The target was the ChsH2 C-terminal OB-fold domain-containing protein from Pseudomonadota.

Target sequence: MSQGPEAQFHEYLQEGRFMIQRSKTDGRYVFYPRMVNPHTNEDDLEWVEASGEAIVYATTTTSRRPEQGGNYNVALVDLAEGPRMMARVVDVDPDDVAIGMKLKARIGDINGKPVVLFAPKEGA

Starting nanobody, numbered sequentially along the chain: QLQLVESGGGLVQAGGSMRLSCAASGTDSSYPMGWHRQAPGKQRELVAKIFLHYTSYDDSVKGRFTISRDNTKNTVYLQMNSLKVEDTAVYYCAAREGFTTGGAYWGQGTQVTVSS

All structures and outcomes described here are computed predictions, and none was verified by measurement.

The first mutant combined p.Phe51Asp, p.Arg96Ser and p.Thr100Gln, and its predicted affinity went down. In the starting binder, Phe51 of CDR2 lay against target Glu15, Gly16 and Ile107. In CDR3, Arg96 formed a salt bridge with target Glu49, and Thr100 touched target Glu49 and Ser51. The mutant could not be placed reliably on the target, so the starting design remained the parent sequence.

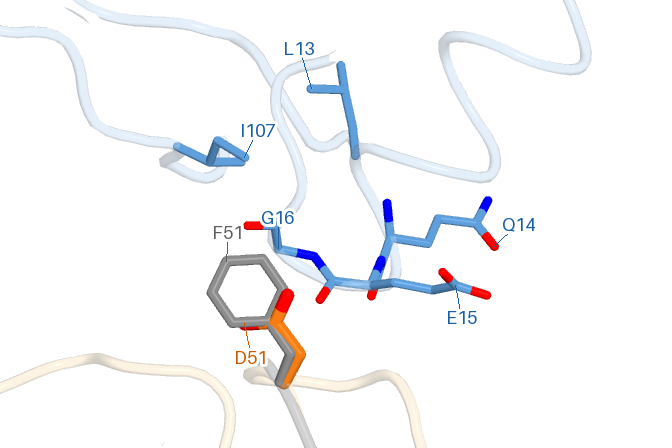
The p.Phe51Asp swap is overlaid on the parent pose, with the old side chain gray, the new one orange, and target residues including Glu15, Gly16 and Ile107 blue. Only one of the repeated predictions is pictured each time, with dashes for its possible hydrogen bonds; the text goes by what most predictions agree on, which may be fewer bonds.

For p.Phe51Arg, p.Tyr54Arg and p.Arg96His, the computed consequence for complex formation was a loss. Binder Tyr54, in CDR2, had rested on target Gln14 and Pro114. No dependable pose emerged, perhaps because two charged side chains replaced rings used for packing.

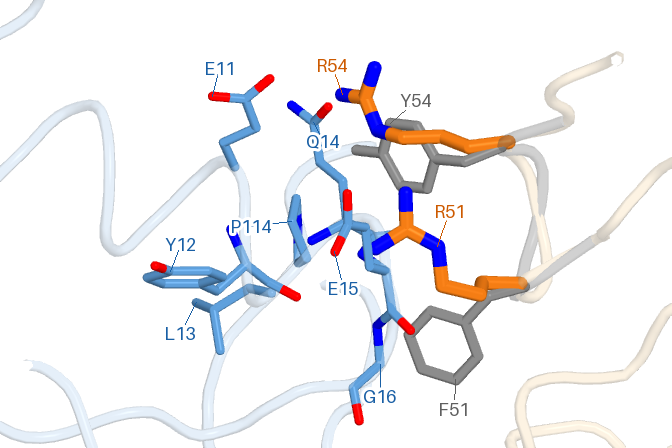
Swaps p.Phe51Arg and p.Tyr54Arg are overlaid on the parent pose near target Gln14, Glu15 and Pro114.

According to the model, p.Leu52Pro, p.Arg96His and p.Phe99Tyr together likely diminished binding. Binder Leu52 had only grazed target Gly108 and Asp109, whereas Phe99 of CDR3 had packed broadly on target Phe18, Glu49, Gly52 and the Ala105–Ile107 strand. The new contacts were uncertain, and no single swap could be blamed.

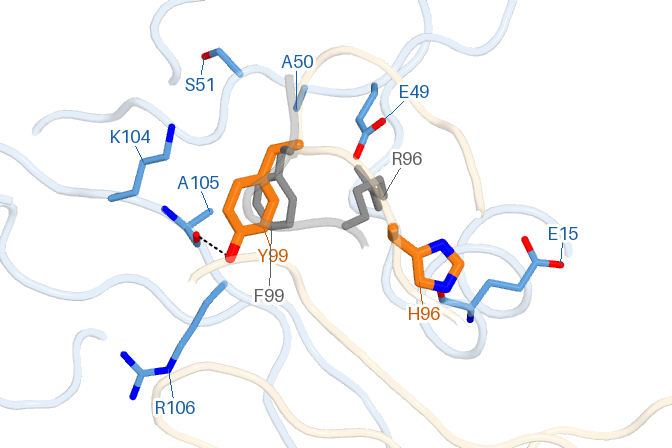
Swaps p.Phe99Tyr and p.Arg96His appear with target Glu15, Glu49 and Ala105.

The expected effect of p.Phe51Leu, p.Tyr54Phe and p.Thr100Glu was unfavorable for binding. No clear pose was found. The two CDR2 swaps kept hydrophobic side chains, but the third put a carboxylate where threonine had touched target Glu49, possibly causing repulsion.

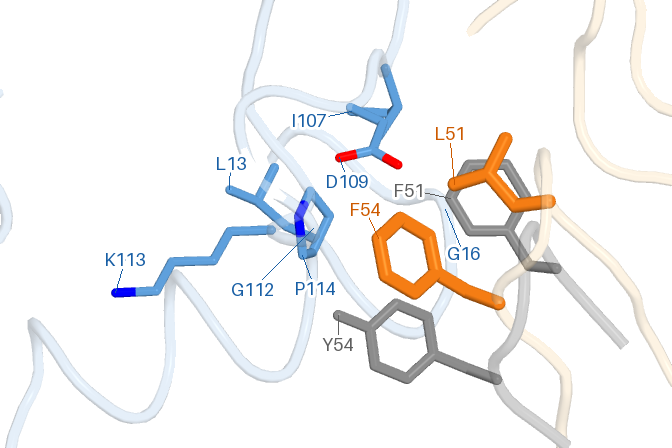
Swaps p.Tyr54Phe and p.Phe51Leu appear with target Gly16, Ile107 and Pro114.

As a variant of the parent sequence, the mutant with p.His53Tyr, p.Arg96Gln and p.Phe99Asn was a weaker predicted binder. Binder His53 had leaned on target Gly112. The new arrangement was unresolved, but glutamine cannot form a salt bridge, and asparagine offers little to the nonpolar patch around target Phe18.

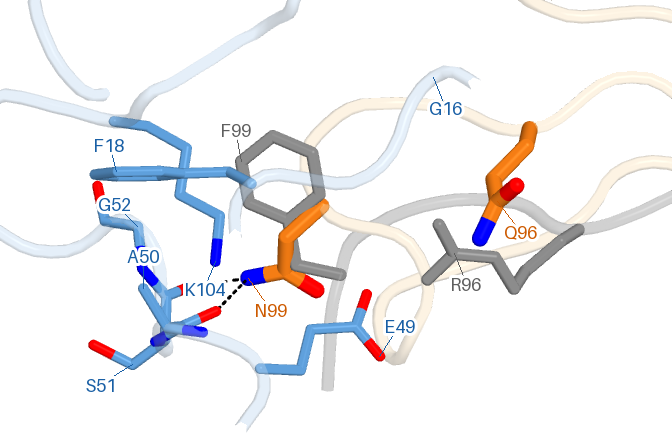
Swaps p.Phe99Asn and p.Arg96Gln appear with target Phe18, Glu49 and Gly52.

With p.Phe51Val and p.Tyr54Arg, predicted affinity fell. No trustworthy pose remained even though CDR3 was unchanged, suggesting that at least one of the CDR2 rings facing target Ile107 and Pro114 mattered.

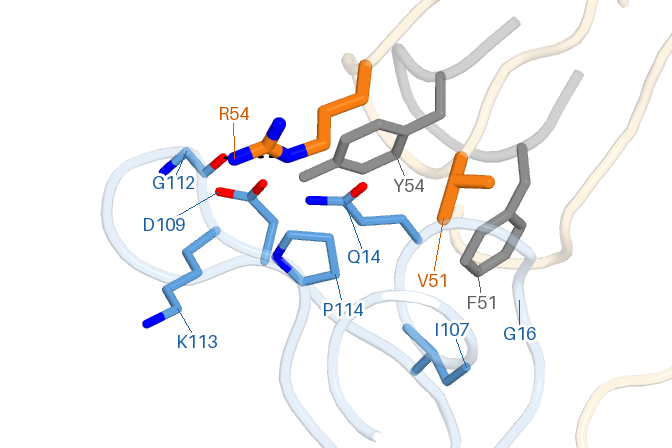
Swaps p.Phe51Val and p.Tyr54Arg appear with target Gln14, Ile107 and Pro114.

Combining p.Tyr54Pro, p.Arg96Phe and p.Phe99Gly brought a loss in modelled complex formation. The swaps removed a contacting ring from each of two loops, along with the charge paired with target Glu49. Proline and glycine may also have altered the loop shapes, but the pose was too uncertain to tell.

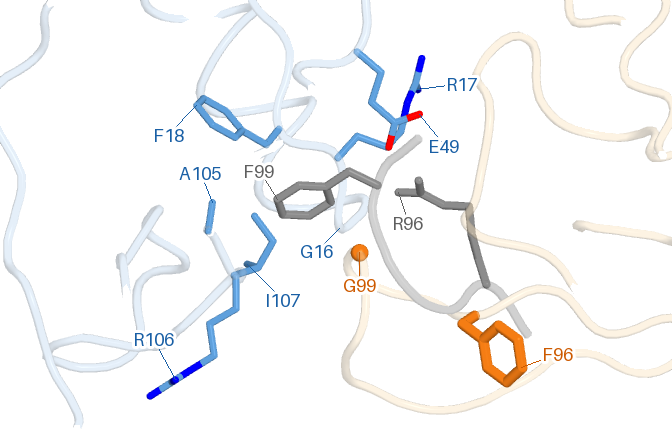
Swaps p.Phe99Gly and p.Arg96Phe appear with target Phe18, Glu49 and Ile107.

The model indicated that p.Lys49Asn with p.Phe51Asn likely weakened binding. Binder Lys49 had formed a salt bridge with target Glu15, beside the packing of binder Phe51. Asparagine supplied neither the charge nor the nonpolar surface, and the mutant found no settled position.

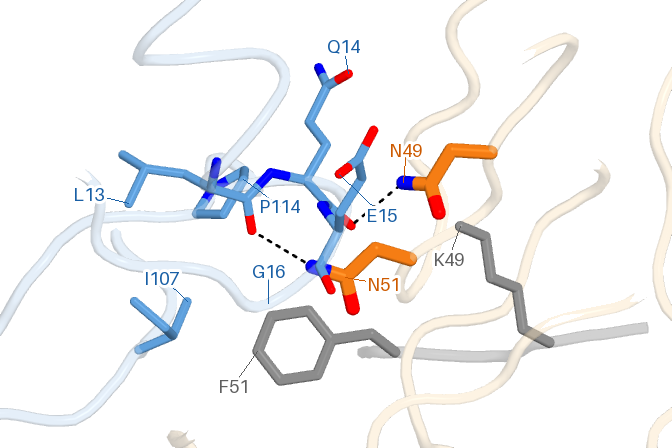
Swaps p.Phe51Asn and p.Lys49Asn appear with target Glu15, Gly16 and Ile107.

Together, p.Tyr54His, p.Arg96Tyr and p.Thr100Ser had an unfavorable effect on predicted binding. They shrank the ring facing target Pro114 and changed two partners of target Glu49, leaving no reliable contacts to compare. The starting design was still the parent sequence.

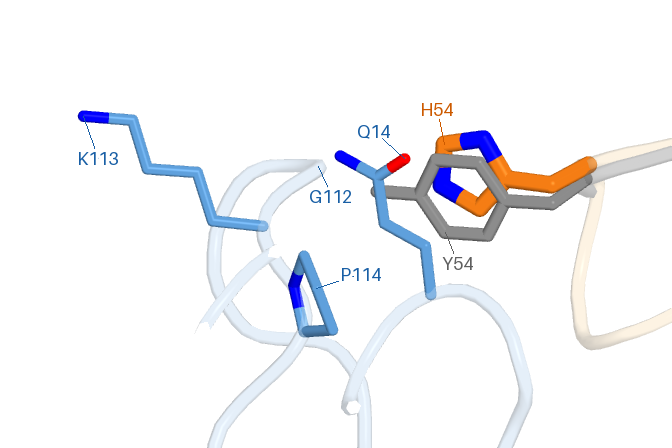
The p.Tyr54His swap is overlaid on the parent pose near target Gln14 and Pro114.

Relative to the parent sequence, the mutant with p.Tyr54Phe, p.Gly98Gln and p.Phe99Leu was a stronger predicted binder. Binder Phe54 still packed on target Gln14 and Pro114, so those contacts did not need the hydroxyl. Binder Gly98 had lacked a steady partner, but Gln98 lay against target Ile107 and hydrogen-bonded to its backbone. Binder Leu99 kept the packing on target Phe18 and Ala105, and its backbone hydrogen-bonded to target Glu49.

Elsewhere in the binder, Phe51 reached target Gln14, and Arg96 exchanged its salt bridge for a hydrogen bond to the backbone of target Glu15. The new hydrogen bonds may have anchored CDR3 more precisely, although no swap was tested alone. All three entered the parent sequence.

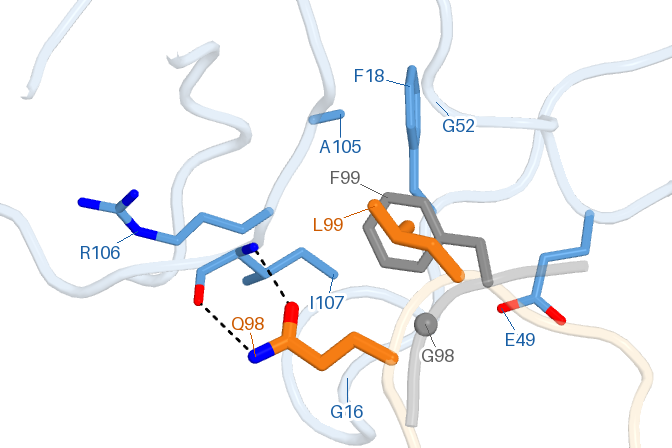
Swaps p.Phe99Leu and p.Gly98Gln appear with target Phe18, Glu49, Ala105 and Ile107.

With p.Lys49Asn and p.Phe54Val, predicted affinity dropped sharply. The mutant gave up the charge paired with target Glu15 and had no convincing pose. Valine may have been too short to span target Gln14 and Pro114 as the ring had.

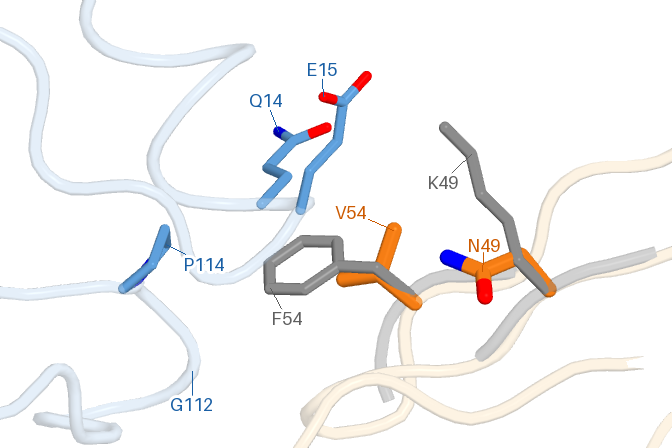
Swaps p.Phe54Val and p.Lys49Asn are overlaid on the parent pose near target Gln14, Glu15 and Pro114.

For p.Phe51Asn, p.Leu52Tyr and p.Phe54Leu, the computed result was a large loss in complex formation. In the parent sequence, Phe51 covered target Gln14–Gly16 and Ile107, while binder Leu52 and Phe54 both met target Pro114. Reshaping all three probably spoiled the fit of CDR2, though the new contacts could not be established.

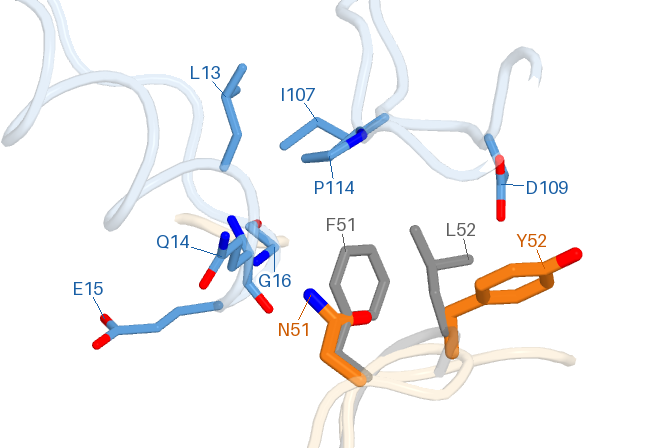
Swaps p.Phe51Asn and p.Leu52Tyr are overlaid on the parent pose near target Gly16, Ile107 and Pro114.

By the model's account, p.Pro32Val with p.His53Ser likely enhanced binding greatly. Position 32, in CDR1, only brushed target Glu15 and Gly16 before and after. Binder His53 had hydrogen-bonded to target Asp109 and the backbone of target Gly112, and the smaller serine kept only the Asp109 bond.

Meanwhile, binder Phe54 gained packing on target Asp109, Gly112 and Lys113, while binder Phe51 lost contact with target Gln14 and Glu15. Serine may have made room for the neighboring ring, but a contribution from valine could not be excluded. Both swaps were carried forward.

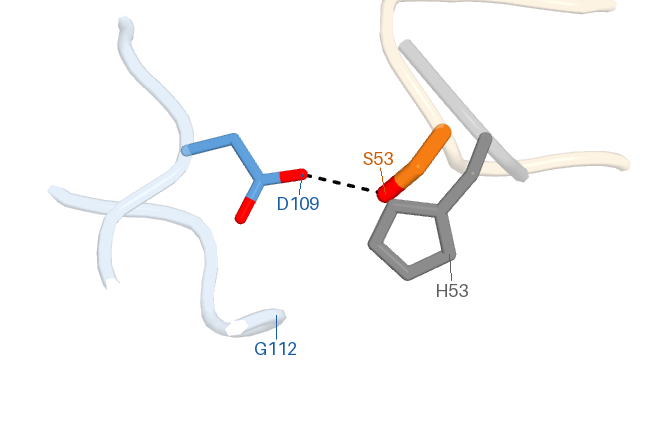
The p.His53Ser swap appears with target Asp109 and Gly112.

The expected effect of p.Lys49Ala, p.Glu97Arg and p.Ala104Gln was favorable for binding. Alanine abandoned the salt bridge and packing with target Glu15, and binder positions 97 and 104 had no consistent target contact before or after. The contacts did not explain the gain, but the bridge was evidently dispensable here. This mutant became the parent sequence.

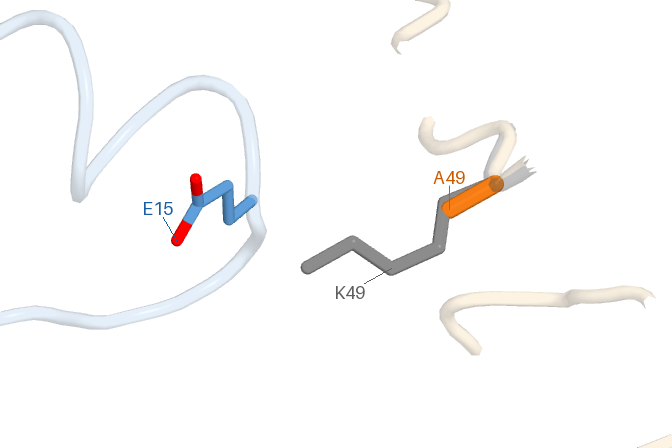
The p.Lys49Ala swap appears with target Glu15.

Compared with that parent sequence, the mutant with p.Ser53Leu and p.Phe54Arg was a far weaker predicted binder. Leucine touched target Asp109 but could not replace the serine hydrogen bond. Arginine still met target Gln14 and Pro114 and bonded to the backbone of target Gly112, yet lost the ring's packing on target Asp109, Gly112 and Lys113. These losses apparently outweighed the gains, which included a contact between binder Leu99 and target Arg17.

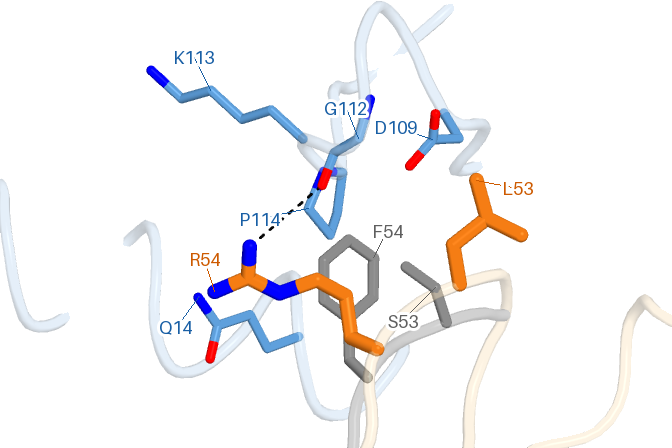
Swaps p.Phe54Arg and p.Ser53Leu appear with target Asp109, Gly112, Lys113 and Pro114.

With p.Val32His, p.Phe54Asn and p.Arg96Tyr, predicted affinity fell steeply. The mutant lacked both the broadly packed CDR2 ring and the arginine that had bonded to the backbone of target Glu15. Either loss could have mattered, but no secure pose was available to judge from.

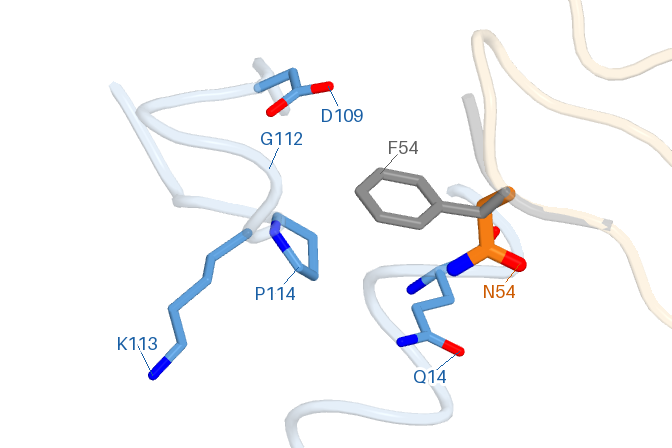
The p.Phe54Asn swap is overlaid on the parent pose near target Gln14, Asp109 and Pro114.

Introducing p.Ala49Lys, p.Gln98Tyr and p.Leu99Phe caused a large loss in modelled complex formation. Lysine did restore the salt bridge with target Glu15. Binder Tyr98 kept the hydrogen bond to target Ile107 but no longer packed on it or on target Gly16. Binder Phe99 shifted from target Arg106 and Ile107 toward target Ser51, Gly52 and Lys104, losing the backbone-to-backbone hydrogen bond that leucine had made with target Gly16. Binder Thr101 also parted from target Glu49. The bulkier rings may have displaced CDR3.

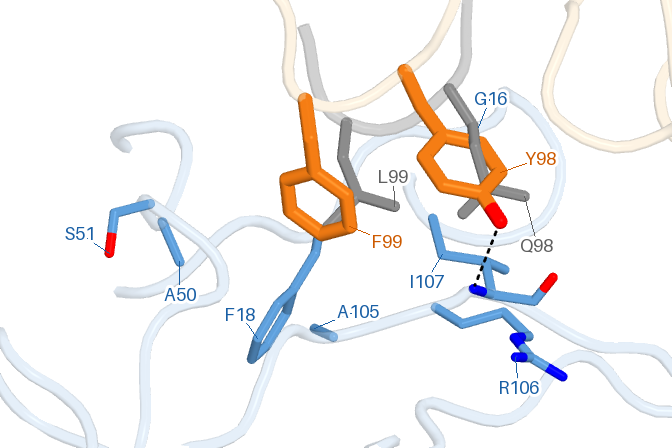
Swaps p.Leu99Phe and p.Gln98Tyr appear with target Gly16, Phe18, Arg106 and Ile107.

The model suggested that p.Leu52Asp, p.Gln98Ser and p.Leu99Phe likely diminished binding severely. Binder Leu52 had rested on target Gly108 and Asp109, where an aspartate risked repulsion, and serine was probably too short to reproduce the glutamine bond to target Ile107. No credible pose emerged, and the parent sequence was retained.

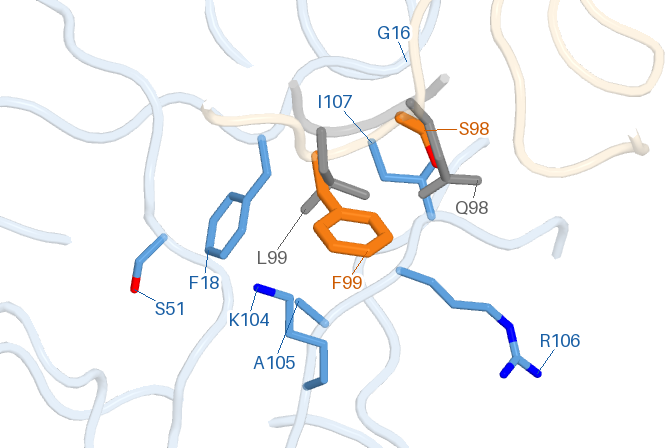
Swaps p.Leu99Phe and p.Gln98Ser appear with target Gly16, Phe18 and Ile107.

The best design carried p.Pro32Val, p.Lys49Ala, p.His53Ser, p.Tyr54Phe, p.Glu97Arg, p.Gly98Gln, p.Phe99Leu and p.Ala104Gln. It fared far better than the starting nanobody in the predictions, and its interface was modelled with confidence.

Final sequence: QLQLVESGGGLVQAGGSMRLSCAASGTDSSYVMGWHRQAPGKQRELVAAIFLSFTSYDDSVKGRFTISRDNTKNTVYLQMNSLKVEDTAVYYCAARRQLTTGGQYWGQGTQVTVSS

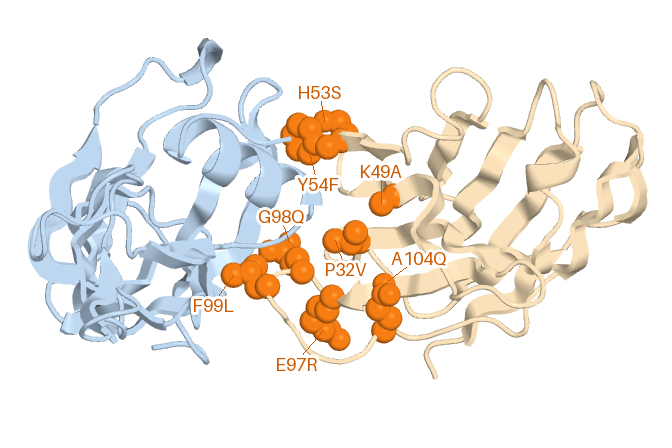
The whole final complex shows the target in pale blue and the binder in pale orange, with side chains that differ from the start as orange spheres.

Against this target, the predictions favored an interface carried by CDR2 and CDR3. In CDR2, they favored hydrophobic packing: Phe51 on target Gly16 and Ile107, binder Leu52 on target Gly108 and Asp109, and binder Phe54 across target Gln14, Asp109 and Gly112–Pro114. Between these, the binder's small, polar Ser53 hydrogen-bonded to target Asp109.

In CDR3, they favored long hydrogen-bond donors reaching the target's backbone, with binder Arg96 bonded to target Glu15 and binder Gln98 to target Ile107. An aliphatic leucine at binder position 99 covered target Phe18 and Ala105–Ile107 while its backbone paired with target Gly16, and binder Thr101 rested on target Glu49.

The predictions disfavored mutants that removed the rings at binder positions 51 or 54, replaced Arg96, put aromatic bulk at 98 and 99, or placed acidic side chains beside target Asp109 or Glu49, although these swaps were always tested alongside others. Neither starting salt bridge survived in the best design, suggesting that close packing and backbone hydrogen bonds counted for more than charge pairing on this surface.